# Fitting a minibinder to a DUF2693 protein

The binding site on this DUF2693 domain-containing protein poses a problem of mixed chemistry. Its helices display aromatic and aliphatic side chains, which tend to avoid water, right beside lysines, whose charged tips need water or a polar partner. A binder has to accommodate both.

Target sequence: MKNTDKKNVFTLAWQFARQTGLSFSECLKKAWANIKLKSKMSTQIVRFYFQKVDGSTREAWGTLRPDLLPPTQHNRKSNDTVQVYFDTECHEYRCFKKFNLVNIA

Starting minibinder, 73 residues: NDEELKAVFLDMAEDIAEDKGFKSKEDFRDYLYDMMEFNENDEMFKENASPEERAKIIKIYKEAVEEAAKKLQ

The two are predicted to dock like this:
Amino acid sequence: MKNTDKKNVFTLAWQFARQTGLSFSECLKKAWANIKLKSKMSTQIVRFYFQKVDGSTREAWGTLRPDLLPPTQHNRKSNDTVQVYFDTECHEYRCFKKFNLVNIA
Amino acid sequence: NDEELKAVFLDMAEDIAEDKGFKSKEDFRDYLYDMMEFNENDEMFKENASPEERAKIIKIYKEAVEEAAKKLQ
Repeated sequence: MKNTDKKNVFTLAWQFARQTGLSFSECLKKAWANIKLKSKMSTQIVRFYFQKVDGSTREAWGTLRPDLLPPTQHNRKSNDTVQVYFDTECHEYRCFKKFNLVNIA
Repeated sequence: NDEELKAVFLDMAEDIAEDKGFKSKEDFRDYLYDMMEFNENDEMFKENASPEERAKIIKIYKEAVEEAAKKLQ
């Protein structure tokens, strides 16, 4: 795991705290989960769960592994609030709000 | 609160130990202290926490690292 993967955990946690008003410890827990997910998806297909805007929970089988991504580059990119992933069950790019990550299976 | 923050840092340290399989406690501690240095210099951290609050967070992080290192046997 590269140092760059870990240098943003406090950054992401404070971004969550600014957006939600929740405690730093709670935001840090969410931030760490997101960093782990992104790191795992870079090398494998990962089963994880996130909460949709309507409040329901979605199971996803997602990856960012280069050899599993479509040959044409996806124009949509992850940012401070949104994580993009390739959904291997739907065979298309999907995304979710990082704070809505529930857990990694 | 401080107890919750320490618990989160412990979870992070344990996850890292499990993921990387360090050869020694020294390598594990070095890795986590390097991580602390990157985050200590983070711009958002400096903007959103006073020097006193930052020192407390770093102290709790160090406590969690040392506690996690004891379990690495």

Every structure and binding outcome here comes from computation rather than experiment. A script chooses the substitutions, and each candidate is built on the running best and compared with it. Substitutions always refer to the binder.

## 1. E4D/D19E/F38M

In the binder's first helix, E4 grazes target S25 and D19 grazes target M1. F38, in the second helix, rests against target N3 and K7. Does E4D/D19E/F38M compromise predicted binding? No, it's an improvement, and it becomes the running best.

D4 stays marginal, M38 lies against target K6, and E19 meets target M1, hydrogen bonding to its backbone. Glutamate's extra reach may help, although no substitution is tested alone.

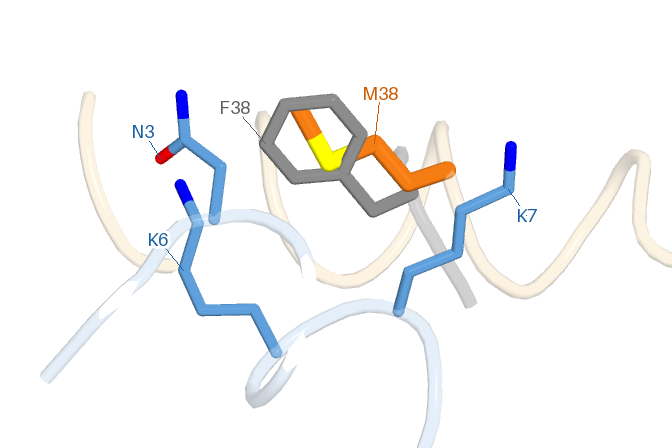
F38M beside target N3, K6 and K7, with the old side chain gray, the new one orange and target residues blue. Throughout, dashed lines are the polar contacts of just the one model drawn; the discussion ignores those that don't recur across predictions.

## 2. V8I/A49F

Binder V8, in the first helix, touches target L28 and K29, while loop residue A49 touches target W14. Is V8I/A49F expected to increase affinity? No, a decrease is expected, so both are dropped.

I8 keeps the same partners. F49 adds target F24, which binder I57 loses, suggesting that the new ring crowds its neighbour.

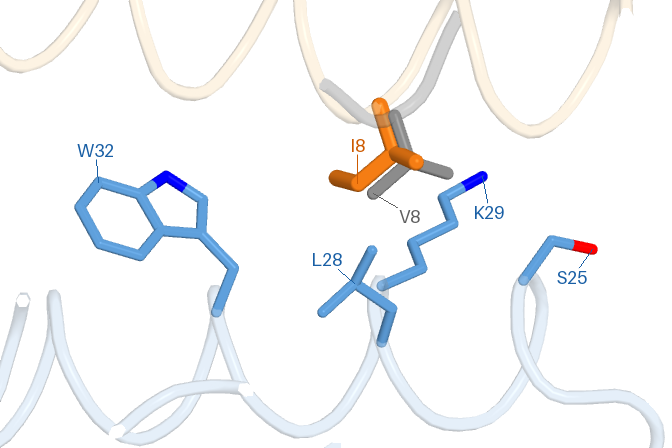
V8I beside target S25, L28, K29 and W32.

## 3. F9A/M12V/N48A

On the binder's first helix, F9 meets target F10 and L28, and M12 meets target V9, L28 and W32. Third-helix N48 touches target W14 and hydrogen bonds to target R18. Is F9A/M12V/N48A a predicted gain in affinity? No, it's a large loss, and is discarded.

No reliable bound arrangement emerges. Shrinking these side chains plausibly hollows out the hydrophobic interface.

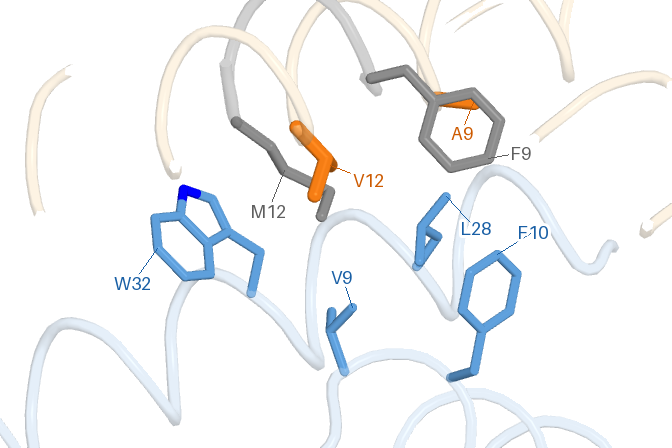
M12V and F9A with target V9, F10, L28 and W32.

## 4. D11E/I57M

Binder D11, in the first helix, only brushes target W32, and fourth-helix I57 touches target F24. Does D11E/I57M compromise modelled binding? No, it's a large improvement, and both substitutions join the running best.

E11 forms salt bridges with target K29 and K36, while M57 spans target W14 and F24. Each keeps its chemical character but reaches farther, and either or both could explain the gain.

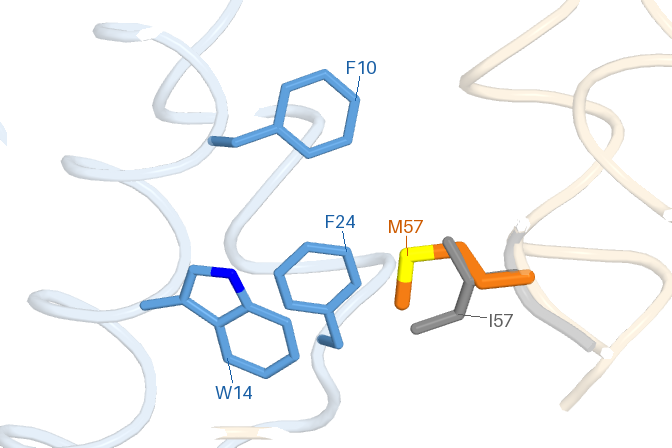
I57M beside target F10, W14 and F24.

## 5. N41Y/D42L

Binder N41, in the second helix, has no stable target partner, while loop residue D42 forms a salt bridge with target K7. Is N41Y/D42L expected to raise affinity? No, it is expected to lower it, so the running best stands.

Y41 finds no partner either. L42 touches target K7 but cannot offset its charge, a likely cost.

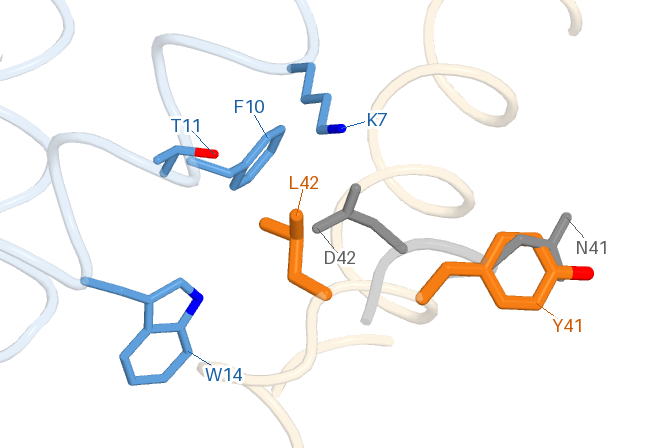
D42L and N41Y with target K7, F10, T11 and W14.

## 6. D2N/N41Y/D42L

The same pair returns with a change at first-helix D2, which has no lasting target contact. Is D2N/N41Y/D42L a gain-of-affinity combination? No, predicted affinity falls, and it is set aside.

N2 and Y41 stay unengaged, and L42 only skims target K7 and T11. The missing salt bridge is again a suspect.

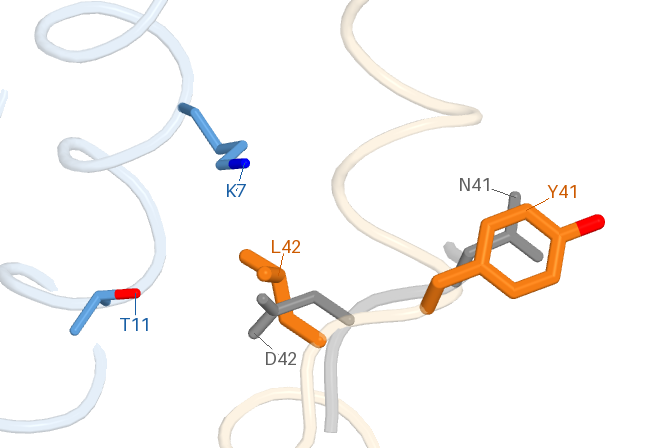
D42L and N41Y beside target K7 and T11.

## 7. D34E/N41Y/D42L

Now the pair comes with a change at second-helix D34, also without a stable target partner. Does D34E/N41Y/D42L compromise predicted binding? Yes, and the running best is unchanged.

Neither E34 nor Y41 engages the target. Binder Y31 gains hydrogen bonds to target N3 and K6, apparently too little to offset losses that include the D42 bridge.

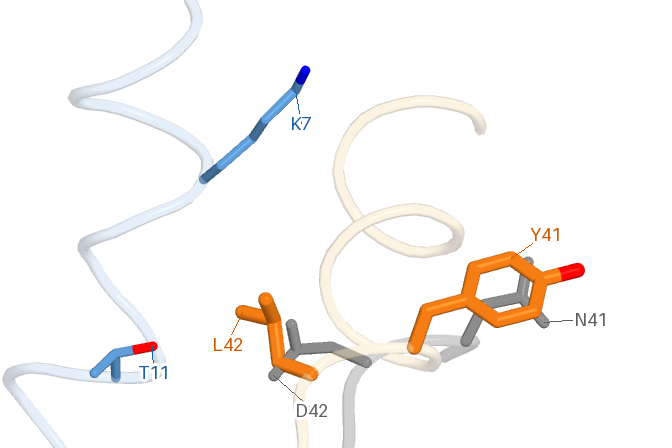
D42L and N41Y with target K7 and T11.

## 8. M12Q/I16V/N39S

Binder M12 nestles among target V9, L28 and W32, and nearby I16 touches target M1 and W32. Second-helix N39 hydrogen bonds to the target's K6 backbone and contacts its K7 and F10. Is M12Q/I16V/N39S expected to increase affinity? No, a steep drop is expected, and the candidate is rejected.

The binder cannot be placed with confidence. Putting a polar amide in a greasy patch while shortening other contact residues may be responsible.

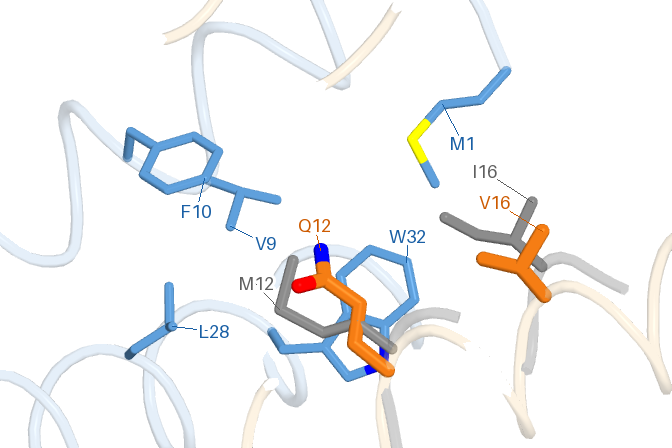
M12Q and I16V with target M1, V9, L28 and W32.

## 9. R29K/D34E/D42L

The binder's second-helix R29 and D34 lack stable target contacts, while D42 pairs with target K7. Is R29K/D34E/D42L a predicted affinity gain? No, it's a loss, and is not kept.

Binder K29 and E34 remain unengaged, L42 settles against target F10, and N39 loses its backbone hydrogen bond. Since the other substitutions are conservative, suspicion falls on D42L.

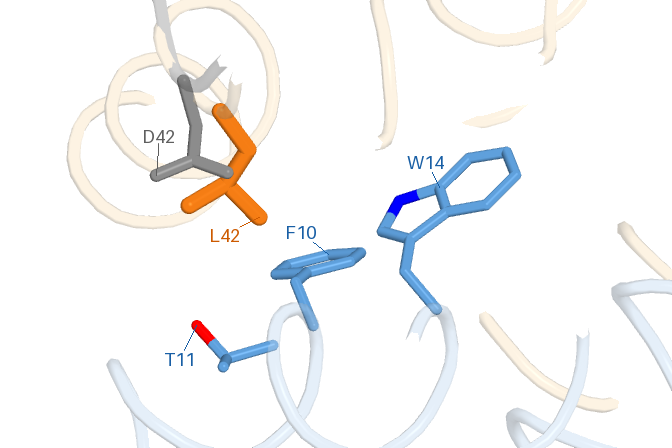
D42L near target F10, T11 and W14, with the old binder laid onto the new pose.

## 10. V8A/F9E/F45N

Binder V8 touches target S25, L28 and K29, F9 covers target F10 and L28, and third-helix F45 meets target W14. Does V8A/F9E/F45N compromise computed binding? Yes, severely, so the running best stays.

Of those target partners, A8 keeps only K29 and E9 only L28, while N45 still meets W14. Stripping nonpolar surface and placing a charge beside leucine are both probably costly.

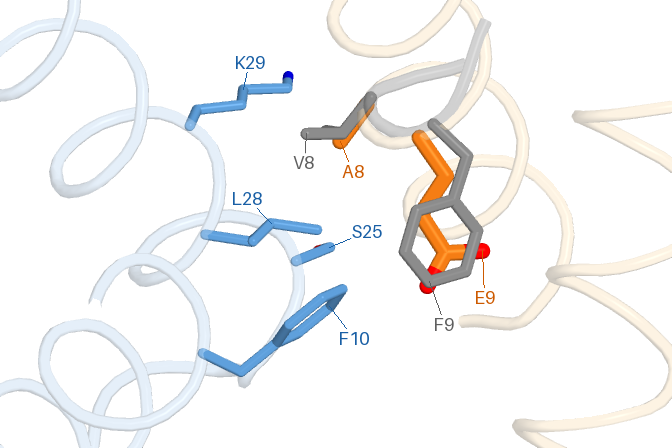
V8A and F9E with target F10, S25, L28 and K29.

## 11. F9V/E11L/F45H

Binder F9 and F45 face target F10 and W14 respectively, and E11 bridges target K29 and K36. Is F9V/E11L/F45H expected to strengthen binding? No, weaker binding is expected, and none is retained.

Binder V9 loses stable contact, and L11 merely grazes target W32. H45 touches target F10 and hydrogen bonds to target W14, seemingly too little to repay the lost packing and salt bridges.

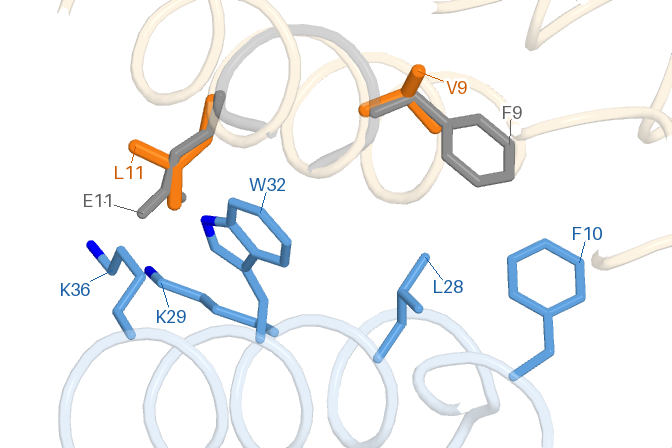
E11L and F9V with target F10, L28, K29, W32 and K36.

## 12. N39Q/M57F

Binder N39 hydrogen bonds to the target's K6 backbone, and M57 spans target W14 and F24. Is N39Q/M57F a gain-of-affinity pair? No, modelled affinity declines, and both are dropped.

Q39 retains only target F10, and F57 only target F24. The longer amide may misalign the hydrogen bond, and a rigid ring may fit less well than flexible methionine.

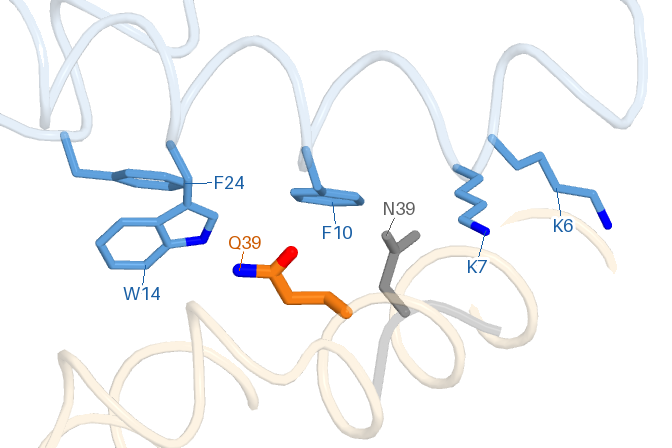
N39Q with target K6, K7, F10, W14 and F24.

## 13. D42L/E53I

Binder D42 pairs with target K7, whereas fourth-helix E53 has no regular target partner. Does D42L/E53I compromise predicted binding? Yes, so the running best holds.

I53 stays unengaged, and L42 just brushes target K7, F10 and T11. D42L has now lost with varied companions, which implicates the salt bridge without isolating it.

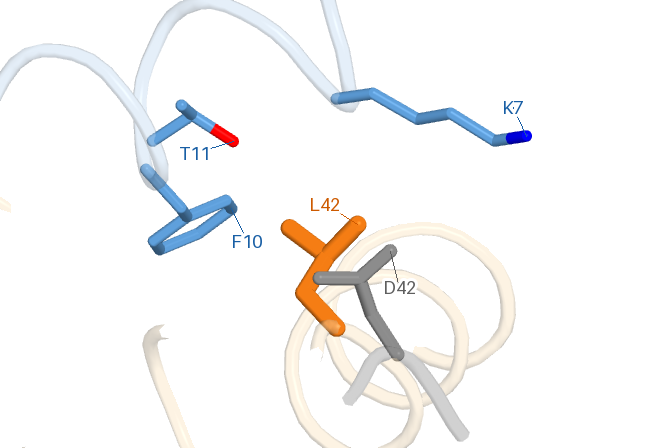
D42L beside target K7, F10 and T11.

## 14. V8F/M12F/M38Y

Binder V8 and M12 both lean on target L28 and its neighbours, and M38 lies along target K6 and K7. Is V8F/M12F/M38Y expected to increase affinity? No, a large decrease is expected, and it is discarded.

Both new phenylalanines touch target W32 but miss L28, and Y38 keeps only target K7. Binder E11 also loses its bridge to target K29, suggesting that the bulky rings displace the first helix.

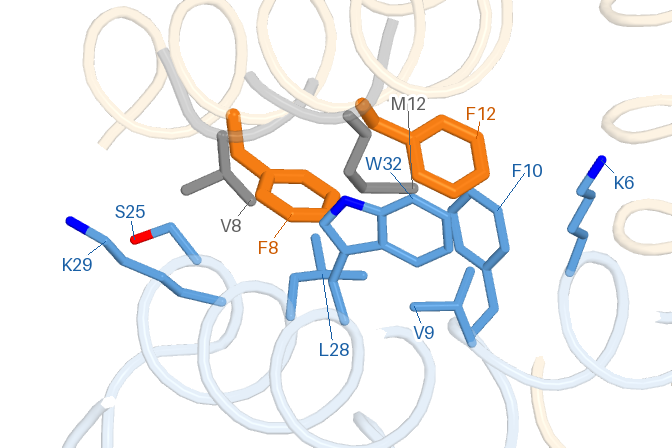
V8F and M12F with target V9, L28, K29 and W32.

## 15. V8E/D15Y/D34W

Binder V8 sits against target S25, L28 and K29, while D34 is unengaged. First-helix D15 hydrogen bonds to target W32 and forms a salt bridge with target K36. Is V8E/D15Y/D34W a predicted affinity gain? No, it's a heavy loss, and is rejected.

E8 meets target L28 and K29, W34 reaches target N3, and Y15 touches target M1, W32 and K36 without aspartate's polar bonds. Those lost bonds and a charge beside leucine are plausible causes.

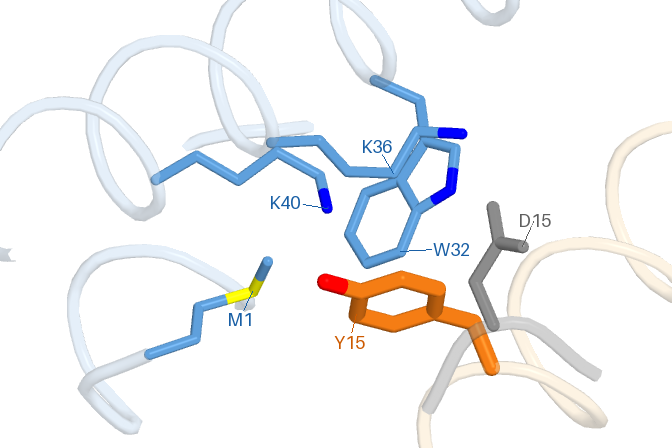
D15Y beside target M1, W32, K36 and K40.

## 16. K46L/Y61F

Binder K46, in the third helix, and Y61, in the fourth, make no consistent target contact. Does K46L/Y61F compromise predicted binding? No, it roughly matches the running best, which stays in place.

L46 remains unengaged and F61 only grazes target F10, so these changes probably matter little to the interface.

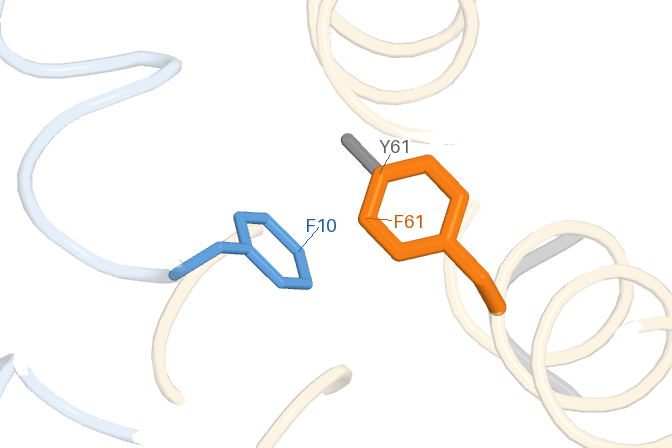
Y61F beside target F10.

## What this target wants

The best design is candidate 4, carrying E4D/D11E/D19E/F38M/I57M. It has a confidently modelled interface and is predicted to bind far better than the start.

Final sequence: NDEDLKAVFLEMAEDIAEEKGFKSKEDFRDYLYDMMEMNENDEMFKENASPEERAKMIKIYKEAVEEAAKKLQ

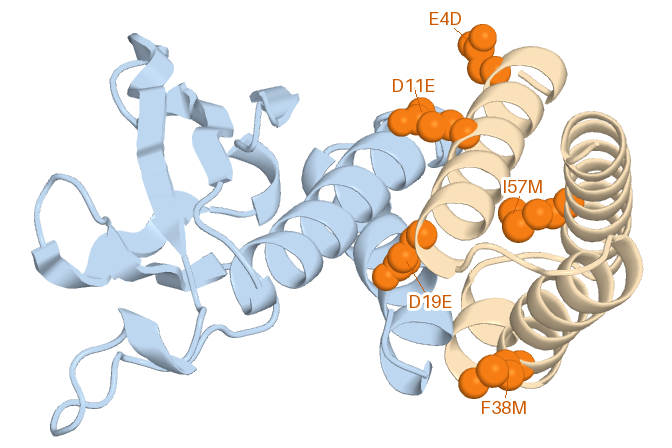
The final complex, with the target pale blue, the binder pale orange and side chains that differ from the start as orange spheres.

Because substitutions come in groups, preferences at single positions are inferences. The predictions favor a closely fitted hydrophobic centre, with binder V8, F9 and M12 against the patch formed by target V9, F10, L28 and W32. They also favor aromatic F45 on target W14, and flexible M57 spanning target W14 and F24.

Around that centre, they favor acids that reach the target's lysines: binder E11 to K29 and K36, binder D15 to K36, and binder D42 to K7. Binder E19 and N39 supply hydrogen bonds to the target backbone.

The changes to avoid, by these predictions, are shrinking the central side chains, making them polar, enlarging positions 8 and 12 into rings, and trading salt bridges for hydrophobic contact.